Tuning a minibinder against a Yersinia OmpR/PhoB-type protein

A histidine sits on a loop of the target, an OmpR/PhoB-type domain-containing protein from Yersinia, beside strands rich in aromatic and aliphatic side chains. A 79-residue minibinder starts out lying across this surface. All structures and outcomes here come from prediction, and none has been measured.

Target sequence: MYLVNTSEIEKNTYRTHDIYGFLVGDNILVNMQHGVVLRFTHYGVRQCRCDVGTVMFGETEIRLLTYLLLNADGKIANYNGVLMSVWEDNGLVSSYKRLSQVVQSLKGKLSQSGLPNDFIRTVRKQGYCIEGHVIIPLYYHVNSSIV

Starting binder: NLKKKAFEKAEKVGKKFGLTDPIDATPSSDKTYYLVLFKDKNNELFLIELKIKKDGKLEPEKLVKPKNGKAYVIELKDQ

Structure prediction before any mutation:
Amino acid sequence: MYLVNTSEIEKNTYRTHDIYGFLVGDNILVNMQHGVVLRFTHYGVRQCRCDVGTVMFGETEIRLLTYLLLNADGKIANYNGVLMSVWEDNGLVSSYKRLSQVVQSLKGKLSQSGLPNDFIRTVRKQGYCIEGHVIIPLYYHVNSSIV
Amino acid sequence: NLKKKAFEKAEKVGKKFGLTDPIDATPSSDKTYYLVLFKDKNNELFLIELKIKKDGKLEPEKLVKPKNGKAYVIELKDQ
């Protein structure tokens, strides 16, 4: 029997380092822990290919991607929220230039990993959005029981 | 090669959990881990994470089941 302890899920207690990754649709795992994007292609029961990018994500790229996957799913993550969460809350100086540079790097890496070129969409003068994707965060579960 | 060894190692460990059909295996981006992917009879995804040791040996470290917004983890180091 599988035992699931949901009492450990606290509102506002999860942090970026508590996230293993994200499921995007039914065939993509963005694995934050190991810095890879896994895309499955099914050709039969045992004919499944995993397209894995060899792309290394930097610390700021991981924070930005995590923030957008959590906050821009079907809505706009405004520029100020992004700058605060990804830079200022981490003791770094932020700027729109640095944000733009990191977004462009991230888009390139995601495209190399098989995600669509418009996965992260810039909404002019407002921020960033991810639309048309089912995005499910995967938080670490500290209990060791799996059934 | 290392991928073949990862398949073999993960299949041996995965048997204890009913995992017999590895899909694929790939190194982590920093090449300190090998990840072996499985689907069980219910088409649910599992990962076995193997640490790549300095001597090139693969040490099973974690079984991960992403489900219901969580990554359920079993530590494998103690067999």
């Amino acid at each position: 029997m599988y035992l699931v302890n949901t009492s450990e899920i606290e509102k506002n207690t999860y942090r970026t380092h508590d996230i293993y990754g994200f499921l995007v649709g039914d065939n993509i795992l963005v694995n934050m822990q190991h810095g890879v994007v896994l895309r499955f292609t099914h050709y039969g029961v045992r004919q499944c290919r995993c397209d894995v990018g060899t792309v290394m994500f930097g610390e700021t790229e991981i924070r930005l991607l995590t923030y957008l996957l959590l906050n821009a799913d079907g809505k706009i993550a405004n520029y100020n929220g992004v700058l605060m969460s990804v830079w200022e809350d981490n003791g770094l100086v932020s700027s729109y230039k640095r944000l733009s540079q990191v977004v462009q790097s991230l888009k390139g890496k995601l495209s190399q990993s098989g995600l669509p070129n418009d996965f992260i969409r810039t909404v002019r003068k407002q921020g960033y959005c991810i639309e048309g994707h089912v995005i499910i965060p995967l938080y670490y579960h500290v209990n060791s029981s799996i059934v | 090669n290392l991928k073949k060894k990862a398949f073999e190692k993960a299949e041996k460990v995965g048997k204890k959990f009913g995992l017999t059909d590895p899909i694929d295996a790939t190194p982590s981006s920093d090449k300190t881990y090998y990840l072996v992917l499985f689907k069980d009879k219910n088409n649910e995804l599992f990962l076995i994470e193997l640490k790549i040791k300095k001597d090139g040996k693969l040490e099973p470290e974690k079984l991960v089941k992403p489900k219901n917004g969580k990554a359920y983890v079993i530590e494998l180091k103690d067999q």

That histidine is target H34. Each round changes only the binder and builds on the running best, initially the starting design.

Round 1 makes D24W and V64F, in strands where D24 rests against target C50 and V64 against target Y20. In short, predicted binding is far worse. No reliable complex emerges. Either large ring may crowd its site, but their effects cannot be separated.

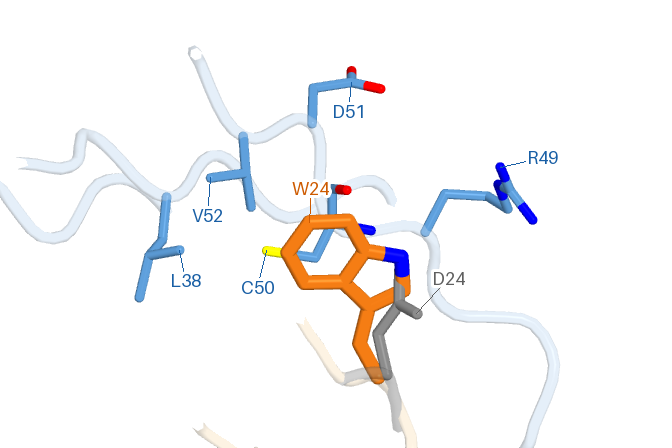
D24W near target C50 and V52, with the old side chain gray, the new one orange and target residues blue. The close-ups each come from a single predicted structure, whose polar contacts are dashed; a bond that most other predictions lack is treated as absent in the text.

Round 2 combines L37K, K65I and A71V. L37 touches target L38 and F40, K65 touches target I146, and A71 meets target Y20 while pairing its backbone with Y139 and H141. Predicted affinity drops sharply. The binder shifts, K37 adds a hydrogen bond to the target R39 backbone, I65 loses contact and V71 also reaches target L138. Placing a charge against hydrophobic side chains may outweigh these gains.

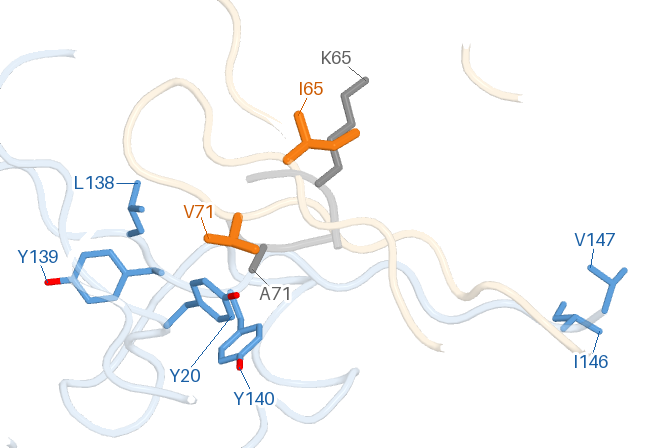
A71V and K65I with target Y20, L138 and I146.

Round 3 tries S28N, E49V and G69A. S28 lies against target H34, E49 hydrogen-bonds to target Y20 and H34, and loop residue G69 bonds to the target Y139 backbone. This binder is predicted to engage far less tightly than the running best. Its placement is uncertain, perhaps because valine cannot supply the glutamate's hydrogen bonds.

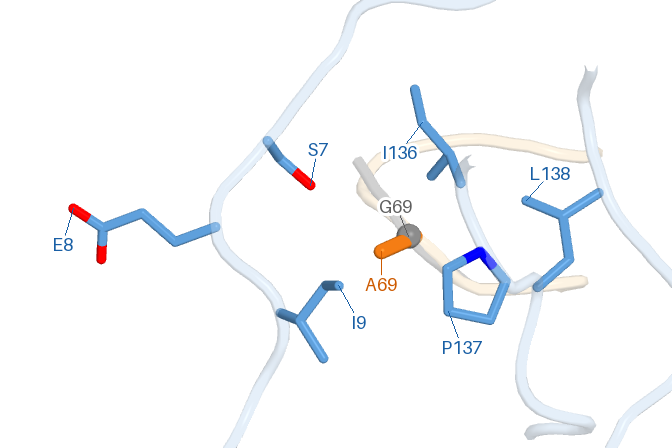
G69A near target I136, P137 and L138.

Round 4 pairs I23V, at a strand position without a steady partner, with A71H, where alanine faces target Y20. Grafting these onto the running best greatly loosens its modelled grip. No dependable arrangement is found; histidine may be too large to fit where the backbones pair.

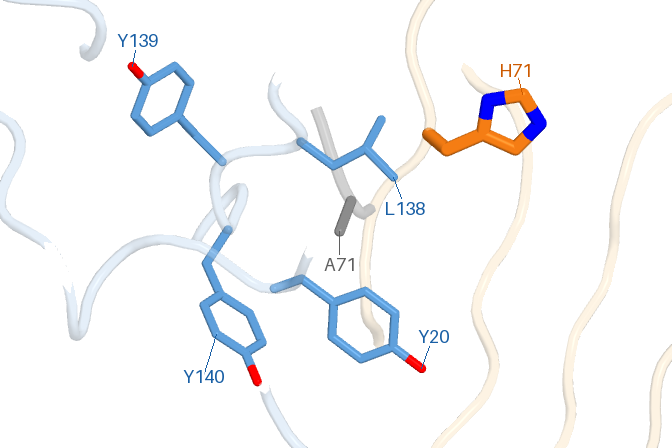
A71H near target Y20, L138 and Y140.

Round 5 introduces I23L, D24V and Y72N. I23 has no lasting contact, D24 touches target C50, and Y72 leans on target H141. The predicted outcome is an improvement, and all three changes are carried forward. L23 grazes target C48, V24 meets target V52, and N72 brushes target H141, N143 and I146. Binder E49 also settles against target Y20. Valine favors strands and plausibly suits this nonpolar patch better than aspartate, though its contribution is not isolated.

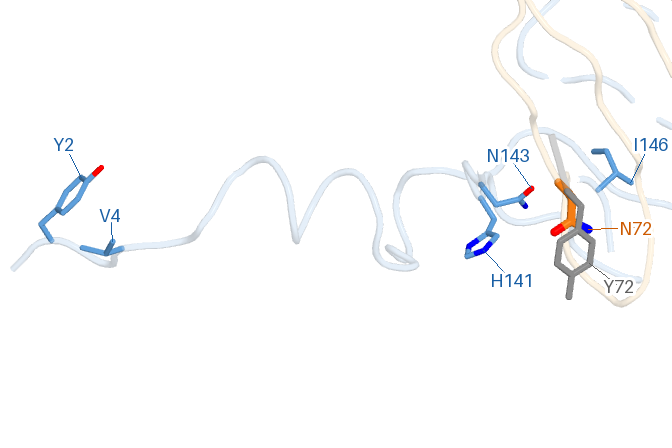
Y72N near target H141, N143 and I146.

Round 6 makes L23F, E49L and K70T. L23 lightly touches target C48, E49 bridges target Y20 and H34, and K70 lies along target H141. The computed verdict is much worse. The binder finds no convincing position, and loss of the glutamate's polar bridge is again a possible cause.

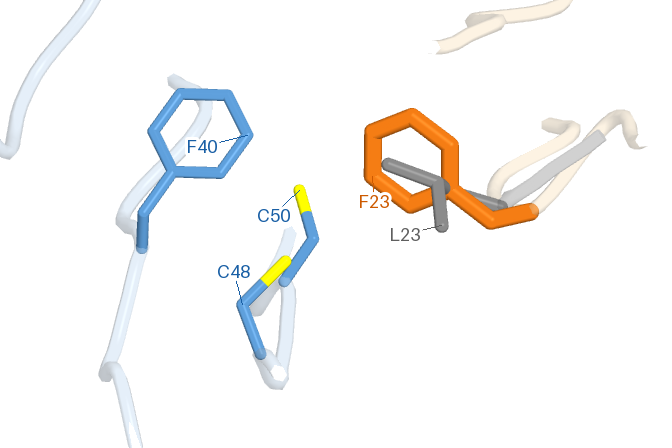
L23F near target F40, C48 and C50.

Round 7 tests L35Q and V64I, where L35 covers target H34 and V36 and V64 meets target Y20. Expected affinity goes down. I64 still touches Y20, but Q35 keeps only H34, and binder E49 no longer nestles against either ring. Polar glutamine may be a poorer cover for the target's valine, or isoleucine may disturb the fit nearby.

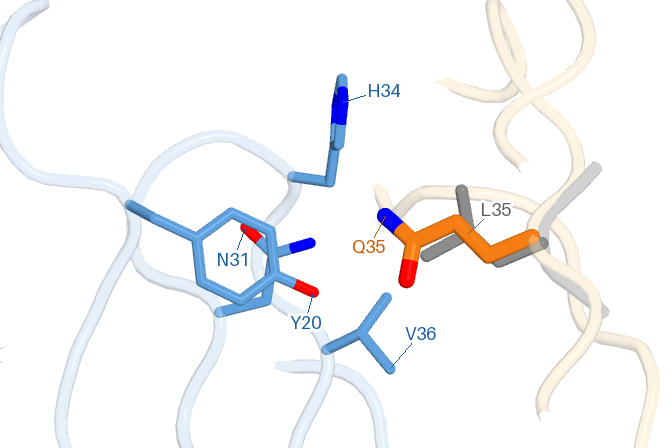
L35Q beside target H34 and V36.

Round 8 brings E49R, G69W and A71D. E49 bonds to target Y20 and H34, while G69 and A71 pair with the target strand carrying Y139. The variant is predicted to hold far less tightly than the running best. No trustworthy structure results. A reversed charge, a bulkier loop and an acid against an aromatic ring could each be responsible.

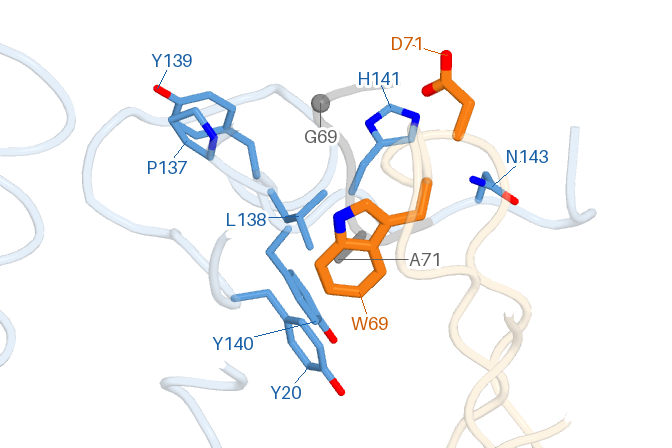
G69W and A71D with target Y20, Y139 and H141.

Round 9 combines P27F, E49R and K65Y. P27 skims target V36 and T54, E49 links target Y20 and H34, and K65 touches target I146. Adding these greatly weakens the predicted grip and leaves the placement unresolved. Every replacement of E49 so far has ended this way, suggesting that the glutamate matters, although it never changes alone.

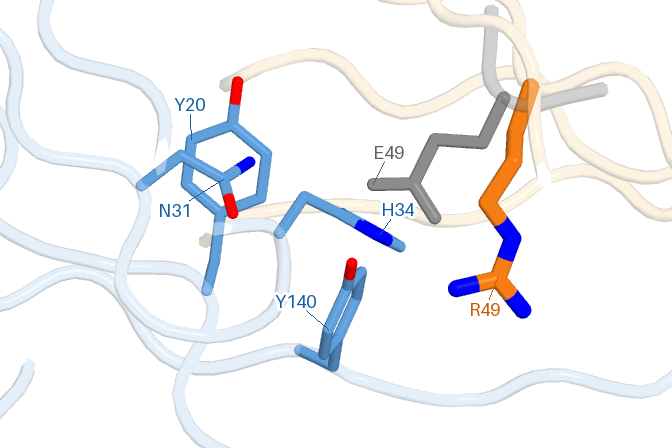
E49R near target Y20 and H34.

Round 10 makes S29K, K65Y and N72Q. Loop residue S29 hydrogen-bonds to the backbone of target H34 and V55 and touches G35 and M56; K65 and, faintly, N72 reach target I146. The result is a decline in computed binding. K29 keeps the bond between backbones and reaches target T54, but lacks the serine's other hydrogen bonds. Y65 and Q72 have no steady partners, so losses in either region may contribute.

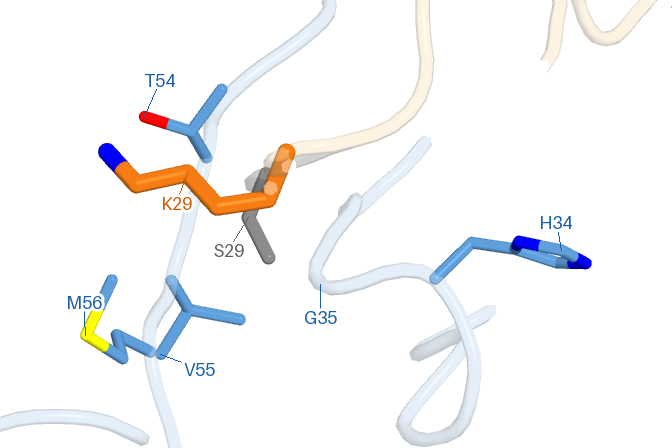
S29K beside target H34, T54 and M56.

Round 11 tries L35F, V64A and N72G. L35 contacts target H34 and V36, V64 contacts target Y20, and N72 grazes the target around H141. Put briefly, the prediction is far worse. The binder docks differently, with F35 on target H34 and L38, A64 still on Y20, and G72 free. Resizing the hydrophobic side chains may spoil the fit, and glycine may weaken its strand.

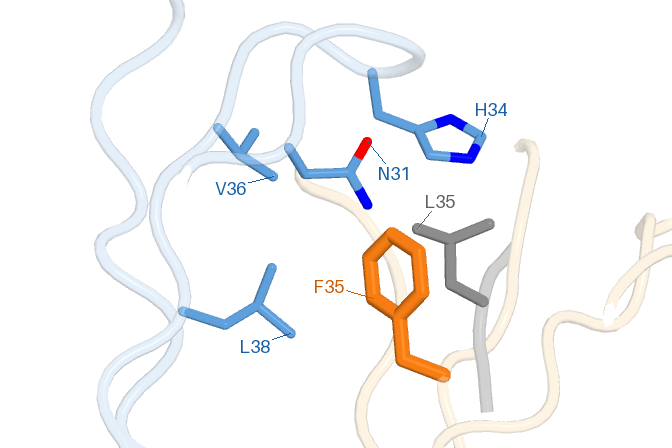
L35F with target H34, V36 and L38.

Round 12 introduces G69V, K70Y and I74S. G69 bonds to target Y139, K70 touches target H141, and I74 rests on target S144, S145 and I146. Modelled affinity falls steeply. The binder slides, putting V69 on target Y14 and Y70 on Y139, with S74 unengaged. Neither binder position 69 nor A71 keeps its backbone bond to target Y139, suggesting that disrupted strand pairing is the cost.

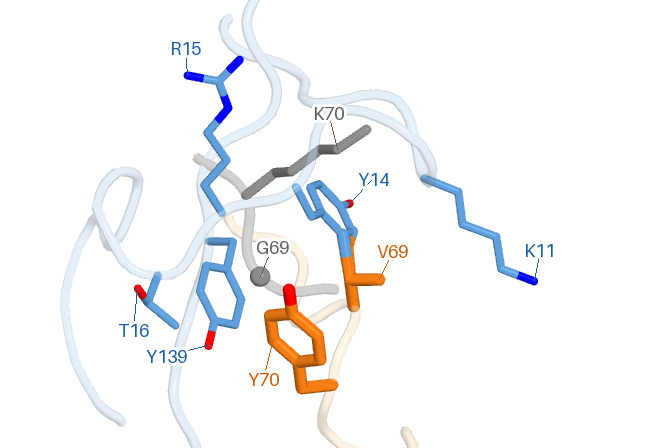
G69V and K70Y with target Y14 and Y139.

Round 13 pairs N72H with I74T. N72 brushes target H141, N143 and I146, and I74 lies along target S144 to I146. This binder is predicted to engage about as tightly as the running best, which stays in place. H72 rests on target H141 while T74 loses contact. The effects may cancel, or both may be small.

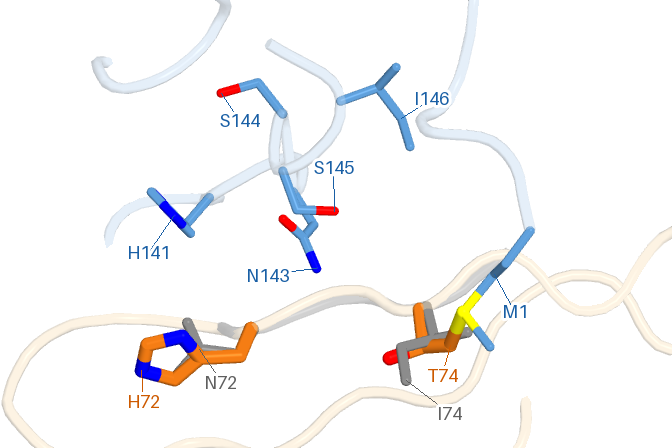
I74T and N72H near target H141, N143 and I146.

Round 14 makes L63F and K70V, at strand positions touching target I146 and H141 respectively. Grafting them on leaves the expected grip essentially unchanged, and neither is kept. V70 still meets H141, while F63 has no steady partner, suggesting that this contact with the target's tail is worth little.

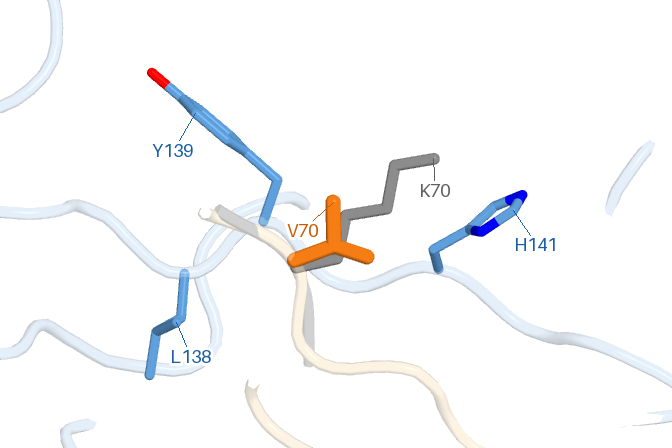
K70V near target Y139 and H141.

Round 15 combines K65L, N68D and I74P. K65 and I74 both touch target I146, while loop residue N68 has no regular partner. The predicted outcome is a large decline. The binder adopts another orientation, with L65 bonding to the target Y139 backbone and D68 and P74 out of contact. Proline lacks a backbone hydrogen-bond donor and may distort the strand that pairs with the target.

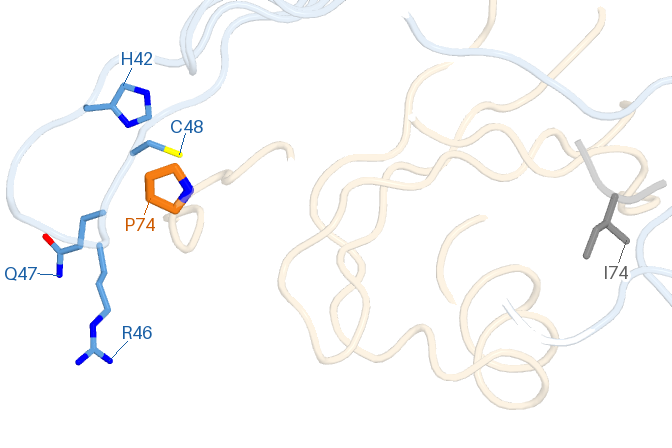
I74P with target H42, R46 and C48.

Round 16 tries S29F, L63Y and V73K. S29 bonds to target H34 and V55, L63 touches target I146, and V73 sits on target Y140 while pairing with the backbone of H141 and N143. In sum, modelled binding is much worse. F29 retains the backbone bond to H34 and Y63 stays on I146, but the binder shifts, K73 disengages and V24 leaves target V52. Losing the valine's packing and strand pairing is a likely cause.

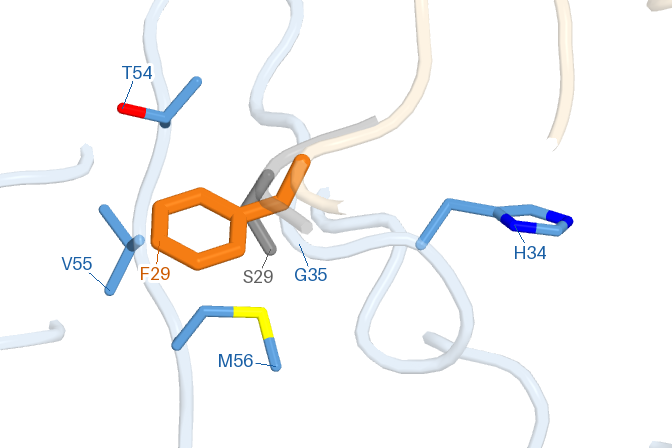
S29F beside target G35, T54 and M56.

Round 17 brings L35F, L63V and V64R. L35 covers target H34 and V36, L63 meets target I146, and V64 meets target Y20. Computed affinity is sharply down, and no credible complex forms. Both variants containing L35F fare badly, but both also replace V64, so either position could be responsible.

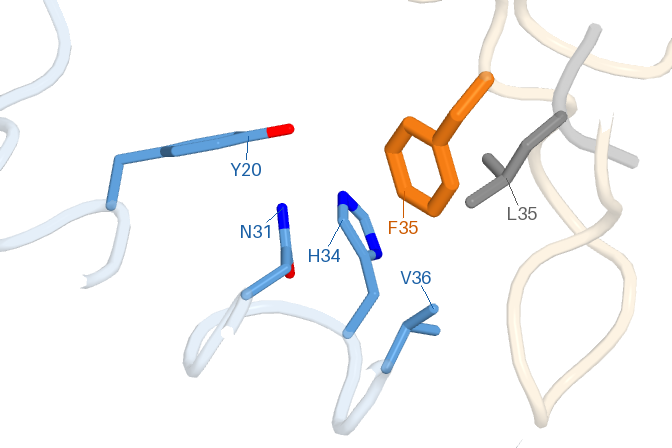
L35F near target Y20, H34 and V36.

Round 18 makes S29A and I74S. S29 hydrogen-bonds to target H34 and V55, and I74 rests on target S144 to I146. The variant is predicted to engage more tightly than the running best, and both changes are kept. A29 preserves the backbone bond to H34 and fits against target G35, V55 and M56. S74 hydrogen-bonds to target N143, and binder helix residue F17 reaches target V147. Compact packing and the new bond may both help. I74S makes no such bond in round 12, perhaps because the binder is displaced there.

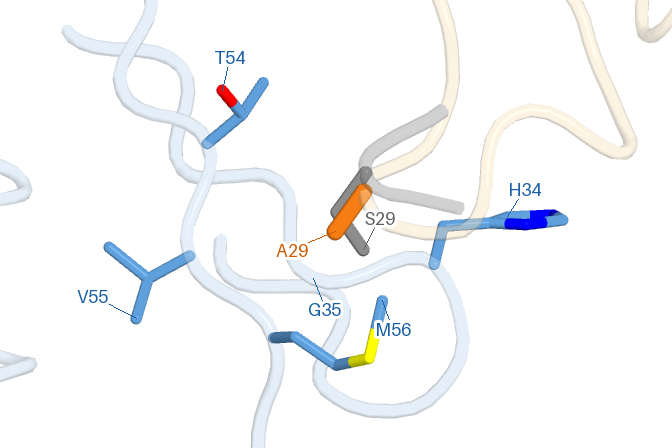
S29A beside target H34, V55 and M56.

The round 18 design is the overall best. It carries I23L, D24V, S29A, Y72N and I74S, has a confidently modelled interface, and is predicted to bind far better than the start.

Final binder: NLKKKAFEKAEKVGKKFGLTDPLVATPSADKTYYLVLFKDKNNELFLIELKIKKDGKLEPEKLVKPKNGKANVSELKDQ

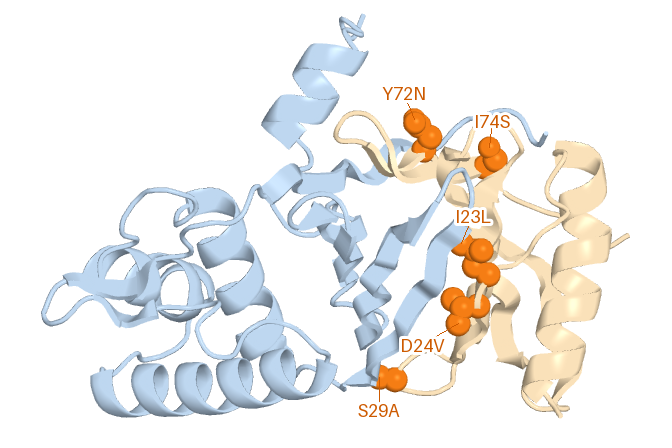
The whole final complex, with the target pale blue, the binder pale orange and side chains that differ from the start as orange spheres.

The predictions favor a binder that pairs its backbone with target Y139, H141 and N143, using glycine at 69, alanine at 71 and a valine at 73 that covers target Y140. They also favor glutamate at 49 to bridge target Y20 and H34, with moderately sized hydrophobic residues, binder L35 and V64, against the same rings. Because changes always come in groups, these preferences are inferences.

Elsewhere, the favored design sets aliphatic L23, V24 and L37 against the target patch of L38, F40, C48, C50 and V52, a small residue at 29 against target G35 and M56, and serine at 74 near target N143. Binder positions 63, 70 and 72 appear more tolerant. The predictions argue against replacing E49, putting charges on hydrophobic contacts, adding bulk at 35, 64, 69 or 71, and placing proline in the pairing strand.